Designing a minibinder against an Actinomycetota toxin

The target is a toxin from Actinomycetota, or possibly one domain of it: MELSEAPIWASARRHGVDDADIRHVLRNFFATADDRVDDDVTLFLGADRAGNLVEVGVLDTDEGPVIIHAMRGRIERFFPLRG

The starting binder has 72 residues: MRVIVTVEVPPGAVRLAAVVPPEQAEETARDALRALKRSFSEAGIRGIRIRVYVGDDDGQTLMRLEFEELAA

Computed backbone of the complex, before any changes:
Amino acid sequence: MELSEAPIWASARRHGVDDADIRHVLRNFFATADDRVDDDVTLFLGADRAGNLVEVGVLDTDEGPVIIHAMRGRIERFFPLRG
Amino acid sequence: MRVIVTVEVPPGAVRLAAVVPPEQAEETARDALRALKRSFSEAGIRGIRIRVYVGDDDGQTLMRLEFEELAA
Repeated sequence: MELSEAPIWASARRHGVDDADIRHVLRNFFATADDRVDDDVTLFLGADRAGNLVEVGVLDTDEGPVIIHAMRGRIERFFPLRG
Repeated sequence: MRVIVTVEVPPGAVRLAAVVPPEQAEETARDALRALKRSFSEAGIRGIRIRVYVGDDDGQTLMRLEFEELAA
């Protein structure tokens, strides 16, 4: 199963990112990071179809990947900026 | 293929990289430039330079995009 076709949980819709934009990010990501708290979660950074930065979280399970998180990305998560 | 993003934000710089399917590489590179440009603007961070490279597994650059914002 392609990553972009993984099931989307309700938790991933909480911040109003459309399913199609979530899947777009997973086909077109340009950065990844491991979640510091949960080793089974990988964060993907990409853009929605309108050009907004979006982060998507994918949980690895025994039954395959599950999309559990999506929201507009904050640049400071991926860029350690001095503010 | 690799998409490599370098952002120069004085006084520092940050580099991101991702391995992407070849058929998605150009769209991914254009997504990165557009989204990062917008995100830095929304954060009020000025004077940045974004460079996005698409390279093959041998390290050859196949595509290069650049944006530079100067303070007015």

Every structure and binding effect described here is predicted by computation rather than measured.

What do Gln24→Ala and Ala32→Val, both in the binder's helix, do? The modelled interface deteriorates. Gln24 only grazes target Arg27 and Asn28, while Ala32 rests on target Phe30. The variant cannot be placed reliably, so it is only an inference that branched valine crowds the ring. The starting design remains the incumbent, the best so far.

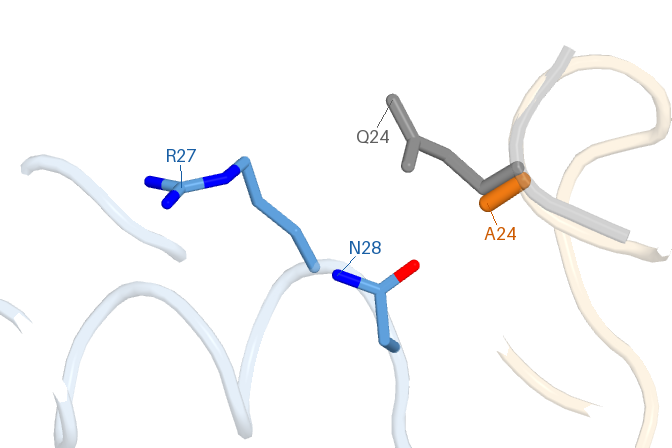
Gln24→Ala beside target Arg27 and Asn28, with the old side chain gray, the new one orange and target residues blue. Dashes in these pictures mark polar contacts in a single prediction; the text counts only contacts that most of the models share.

How about Val14→Pro in the second strand, with Arg34→Ala in the helix? The pair is expected to hurt and is dropped. Val14 lies against target Phe79 and Pro80, and Arg34 against target Gly51, but no dependable complex emerges after the swaps. Proline lacks a backbone amide hydrogen and may distort the strand.

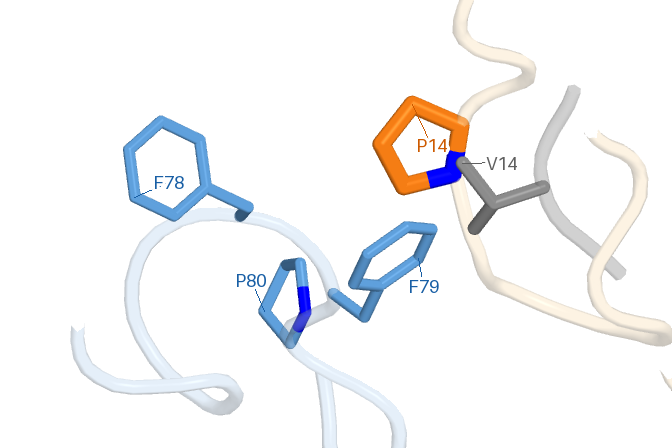
Val14→Pro near target Phe78, Phe79 and Pro80.

What follows from Val20→Pro in a loop and Gln24→His in the helix? The modelled interface improves, giving a new incumbent. Glancing contacts become fuller: Pro20 sits on target Phe29, and binder His24 on target Arg27 and Asn28. Binder Pro21 also reaches that arginine. A stiffer loop and histidine's flat ring could both contribute.

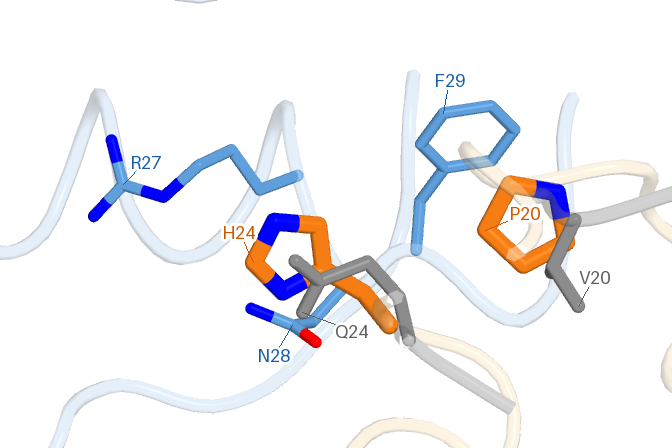
Gln24→His and Val20→Pro with target Arg27, Asn28 and Phe29.

How does Val5→Ile in the first strand fare with Ala32→Asn and Arg34→Lys? This step is predicted to be severely damaging. In the incumbent, Val5 and Ala32 both meet target Phe30, and Arg34 meets target Gly51. The variant has no trustworthy placement. Both larger replacements for Ala32 accompany setbacks, suggesting limited room, though neither is tested alone.

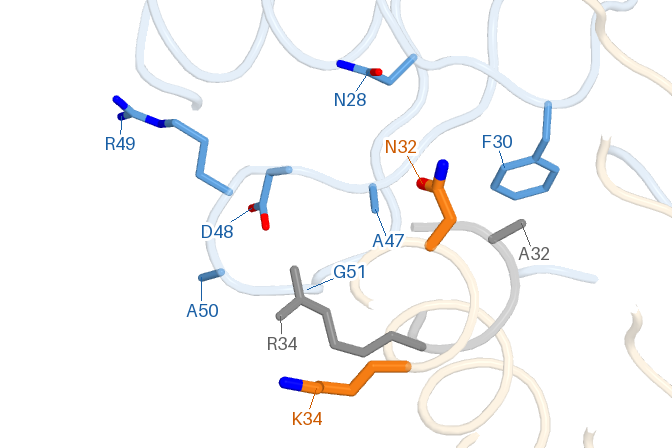
Arg34→Lys and Ala32→Asn with target Asn28, Phe30 and Ala47 through Gly51.

What about Leu16→Ile in the second strand, plus Asp31→Gln and Ser39→Thr in the helix? The trio underperforms in silico. Ile16 keeps target Ala31 and Phe79, and Thr39 gains fuller contact with target Leu53 and Ile75. Gln31 still hydrogen-bonds to target His24 but leaves target Ala47. Binder Glu27 and Arg34 also lose their packing, which may outweigh the gains.

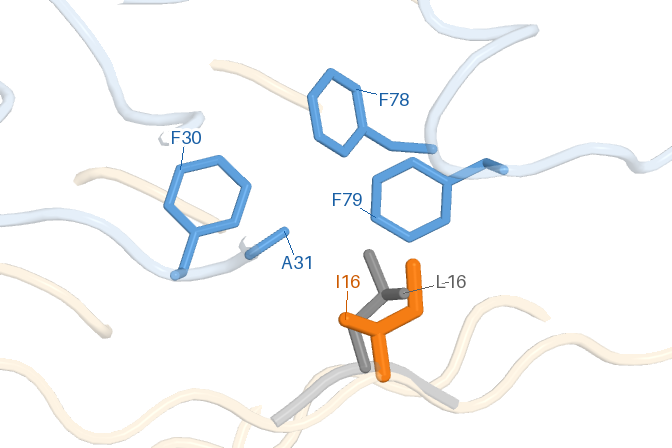
Leu16→Ile among target Phe30, Ala31, Phe78 and Phe79.

Does pairing Val7→Thr in the first strand with Pro21→Glu in the loop matter? It is computed to be unfavorable. Position 7 lets go of target Phe79 and position 21 of target Arg27, although new contacts form elsewhere. Threonine resembles valine in shape, but its hydroxyl probably suits an aromatic neighbor less well.

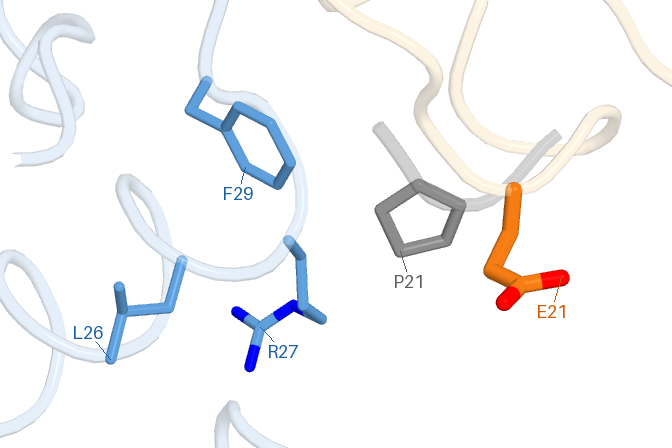
Pro21→Glu beside target Leu26, Arg27 and Phe29.

Where do Val14→Asn, Glu27→Asn and Arg34→Tyr lead? The modelled interface deteriorates. Tyr34 keeps arginine's contact with target Gly51, but polar Asn14 gives up target Phe79, and the shorter Asn27 in the helix loses target His24 and Asn28. Binder Thr28's hydrogen bond to Asn28 disappears too, so the cost may be spread across strand and helix.

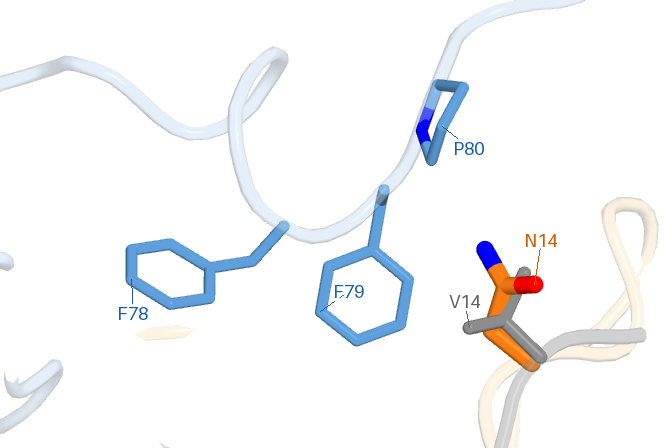
Val14→Asn near target Phe78, Phe79 and Pro80.

And if Arg34→Tyr comes with Ser39→Gln instead? The pair is predicted to be tolerated, with no real gain, so the incumbent stays. Tyr34 again meets target Gly51, and the longer Gln39 settles against target Leu53 and Ile75, which serine only brushes. This suggests tyrosine is not the main problem in the previous step.

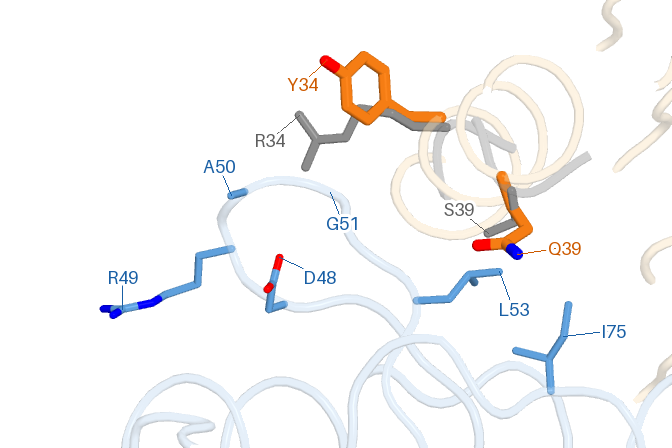
Arg34→Tyr and Ser39→Gln with target Asp48 through Gly51, Leu53 and Ile75.

What happens with Leu16→Lys and the loop swap Ile48→Val? The variant outperforms in silico and becomes the incumbent. Lys16 preserves leucine's contacts with target Ala31 and Phe79, adding packing against target Phe78 and a hydrogen bond to its backbone. Lysine's long hydrocarbon stem and polar tip plausibly allow both. Position 48 has no lasting target contact either way, though an indirect contribution is possible.

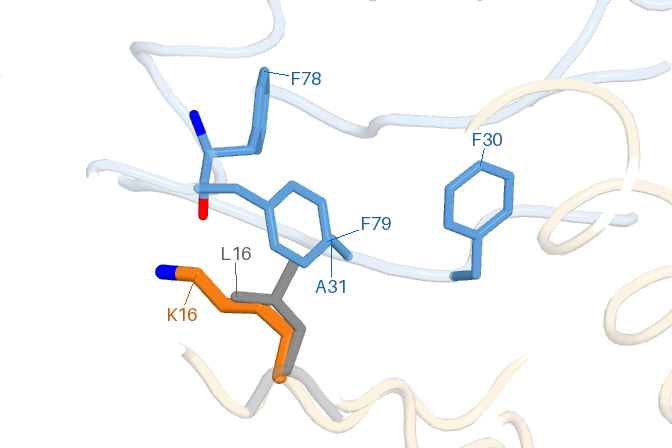
Leu16→Lys among target Phe30, Ala31, Phe78 and Phe79.

What if Lys16→Leu reverses that swap, alongside Gly12→Gln in the same strand and Phe40→Trp in the helix? The combination is predicted to be advantageous, and all three carry forward. Leu16 gives up target Phe78, but Gln12 leans on target Leu81, which glycine hardly reaches. Position 40 trades target Ile75 and Leu81 for Phe79 and Arg82, and binder Ser39 gains a hydrogen bond to that arginine. Tryptophan's broad ring suits aromatic and cationic partners, but this step cannot apportion the credit.

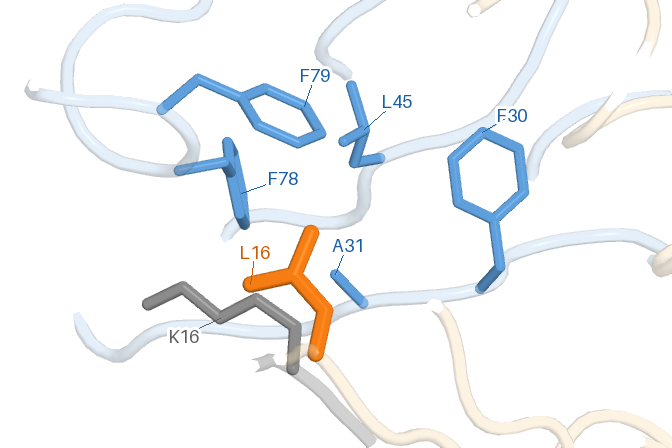
Lys16→Leu among target Phe30, Ala31, Leu45, Phe78 and Phe79.

Do Ala17→Glu in the second strand and Arg38→Lys in the helix shift anything? They are computed to be about neutral and are not kept. Position 17 stays at the fringe of the interface. Lys38 retains arginine's hydrogen bond to the target's Ala50 backbone and exchanges contact with Gly51 for a bond to neighboring Asn52, so either long donor seems to serve.

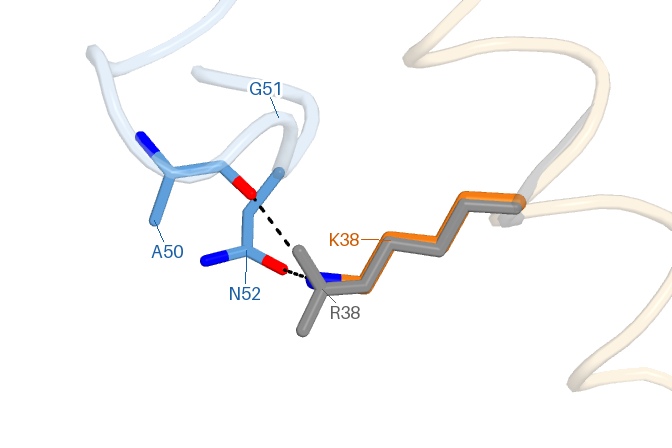
Arg38→Lys beside target Ala50, Gly51 and Asn52.

How does the design respond to Ala18→Phe, Glu27→Ser and Ser39→Met? The modelled interface deteriorates sharply. The incumbent's Ala18, in the second strand, nestles against target Phe29, Phe30 and Ala31. Its Glu27 touches target Asn28, and its Ser39 bonds to target Arg82. No convincing complex emerges for the variant. Phenylalanine may be too bulky, and methionine lacks serine's hydroxyl.

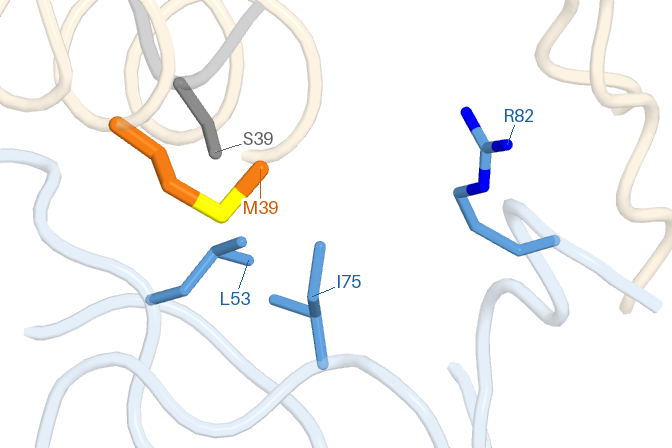
Ser39→Met near target Leu53, Ile75 and Arg82.

What comes of altering the helix's charges with Asp31→Asn and Arg34→Glu? This is expected to hurt badly. Beforehand, Asp31 hydrogen-bonds to target His24 and touches target Ala47, while Arg34 skims the target's Asp48 through Gly51. Afterward, the binder's placement is uncertain. Losing aspartate's charge could weaken the histidine interaction, and glutamate could repel Asp48.

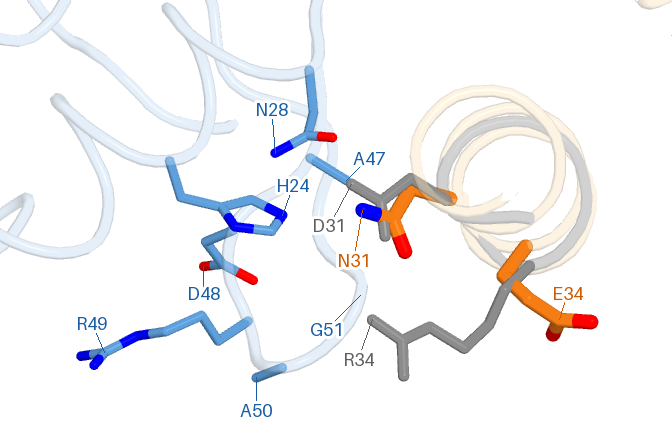
Asp31→Asn and Arg34→Glu, overlaid on the earlier design's pose, near target His24, Asn28 and Ala47 through Gly51.

What do Val3→Trp, Pro21→Trp and Asp31→Glu bring? They are computed to be strongly unfavorable. Val3, in the first strand, scarcely meets target Phe30, while Pro21 rests on target Arg27 and Phe29. The new contacts cannot be read reliably. The tryptophans may be hard to accommodate, and glutamate's extra length may misplace the acid that bonds to target His24.

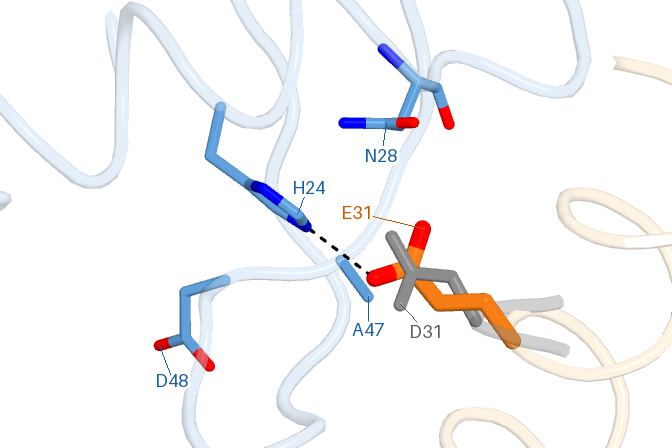
Asp31→Glu with target His24, Asn28, Ala47 and Asp48.

How do the strands take Val7→Phe, Val14→Ala and Ala18→Lys? The variant underperforms by a wide margin in silico. Both valines normally touch target Phe79, and Ala18 lies along target Phe29 through Ala31. With no credible placement the cause stays open, but this is another severe setback involving a large residue at binder position 18.

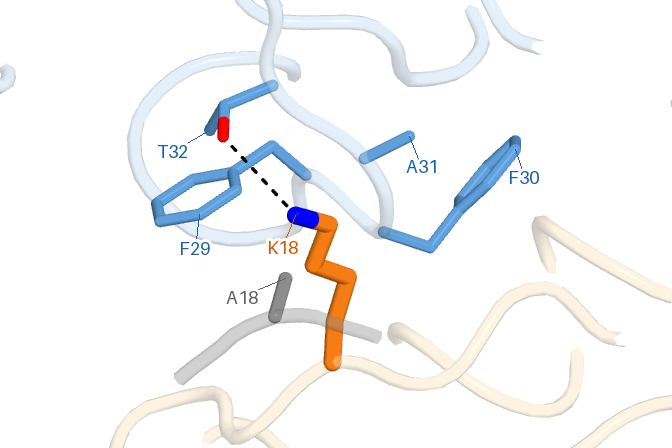
Ala18→Lys beside target Phe29, Phe30, Ala31 and Thr32.

What is the effect of Leu16→Met with Ala43→Gly in the helix? The pair is predicted to be damaging. Met16 keeps leucine's partners and adds target Phe30, but position 43 loses its faint touch on target Arg82, and binder Ser39 loses its bond there. Binder Thr28 also leaves target Phe29. Flexible glycine may loosen the helix.

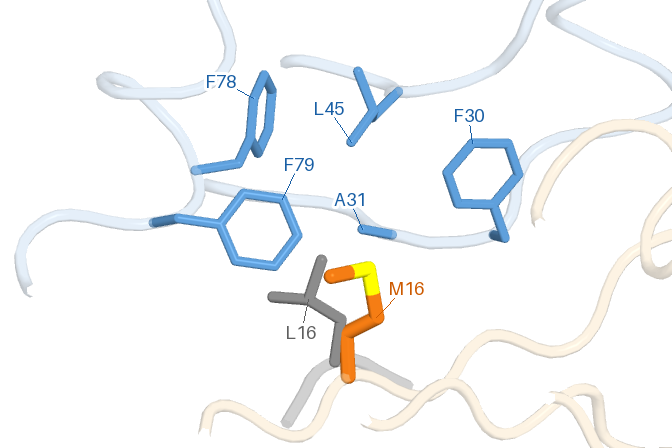
Leu16→Met among target Phe30, Ala31, Leu45, Phe78 and Phe79.

What about Leu16→Asp together with Pro20→Arg? The modelled interface deteriorates greatly. Leu16 covers target Ala31 and Phe79, and Pro20 covers target Phe29, whereas the variant finds no reliable fit. Unlike lysine, aspartate has no long stem to carry its charge clear of an oily patch, which may matter, as may losing the proline.

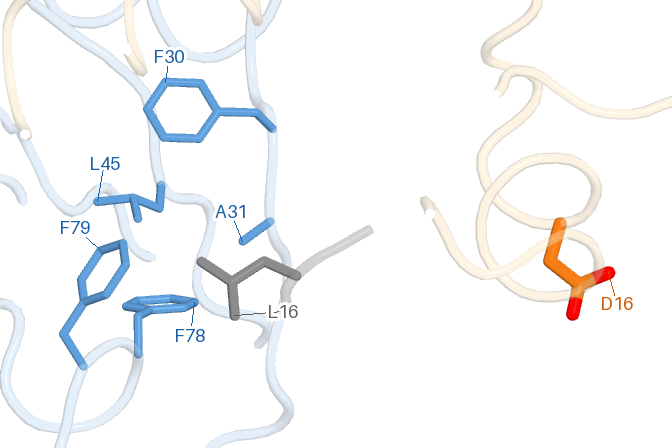
Leu16→Asp, overlaid on the earlier design's pose, among target Phe30, Ala31, Leu45, Phe78 and Phe79.

How does Trp40→Phe fare with Ala13→Glu in the second strand? It is expected to hurt, and the incumbent stays. Phe40 keeps target Phe79 and regains Ile75 and Leu81 at the expense of Arg82, while binder Leu36 and Ser39 lose target Leu53. Position 13 makes no stable target contact in either form, which points toward tryptophan's value without isolating it.

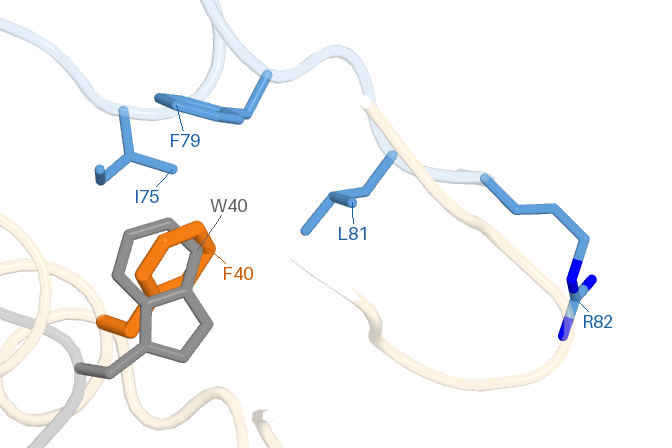
Trp40→Phe with target Ile75, Phe79, Leu81 and Arg82.

The best design overall carries Gly12→Gln, Val20→Pro, Gln24→His, Phe40→Trp and Ile48→Val. It far outperforms the start in silico, and its interface is predicted with confidence.

Its sequence is: MRVIVTVEVPPQAVRLAAVPPPEHAEETARDALRALKRSWSEAGIRGVRIRVYVGDDDGQTLMRLEFEELAA

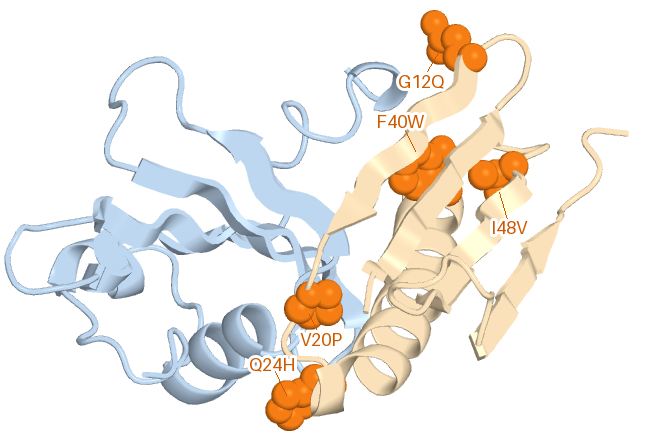
The final complex, with the target pale blue, the binder pale orange and side chains that differ from the start as orange spheres.

The predictions favor a binder that covers the target's Phe29, Phe30 and Phe79 with nonpolar side chains: valines at 5, 7 and 14, leucines at 16 and 36, prolines at 20 and 21, and small alanines at 18 and 32. Lysine also appears workable at 16. At the edges, they favor binder His24 against target Arg27 and Asn28, Gln12 against target Leu81, and Trp40 against target Phe79 and Arg82. Hydrogen bonds complete the modelled interface, from binder Thr28, Asp31, Arg38 and Ser39 to target Asn28, His24, the Ala50 backbone and Arg82, respectively.

Because the swaps come in groups, the warnings are inferences. On the binder, the predictions lean against enlarging Ala18 or Ala32, making Val7 or Val14 polar, putting an acid at 16, replacing Asp31 or the loop prolines, and introducing proline into the second strand or glycine into the helix.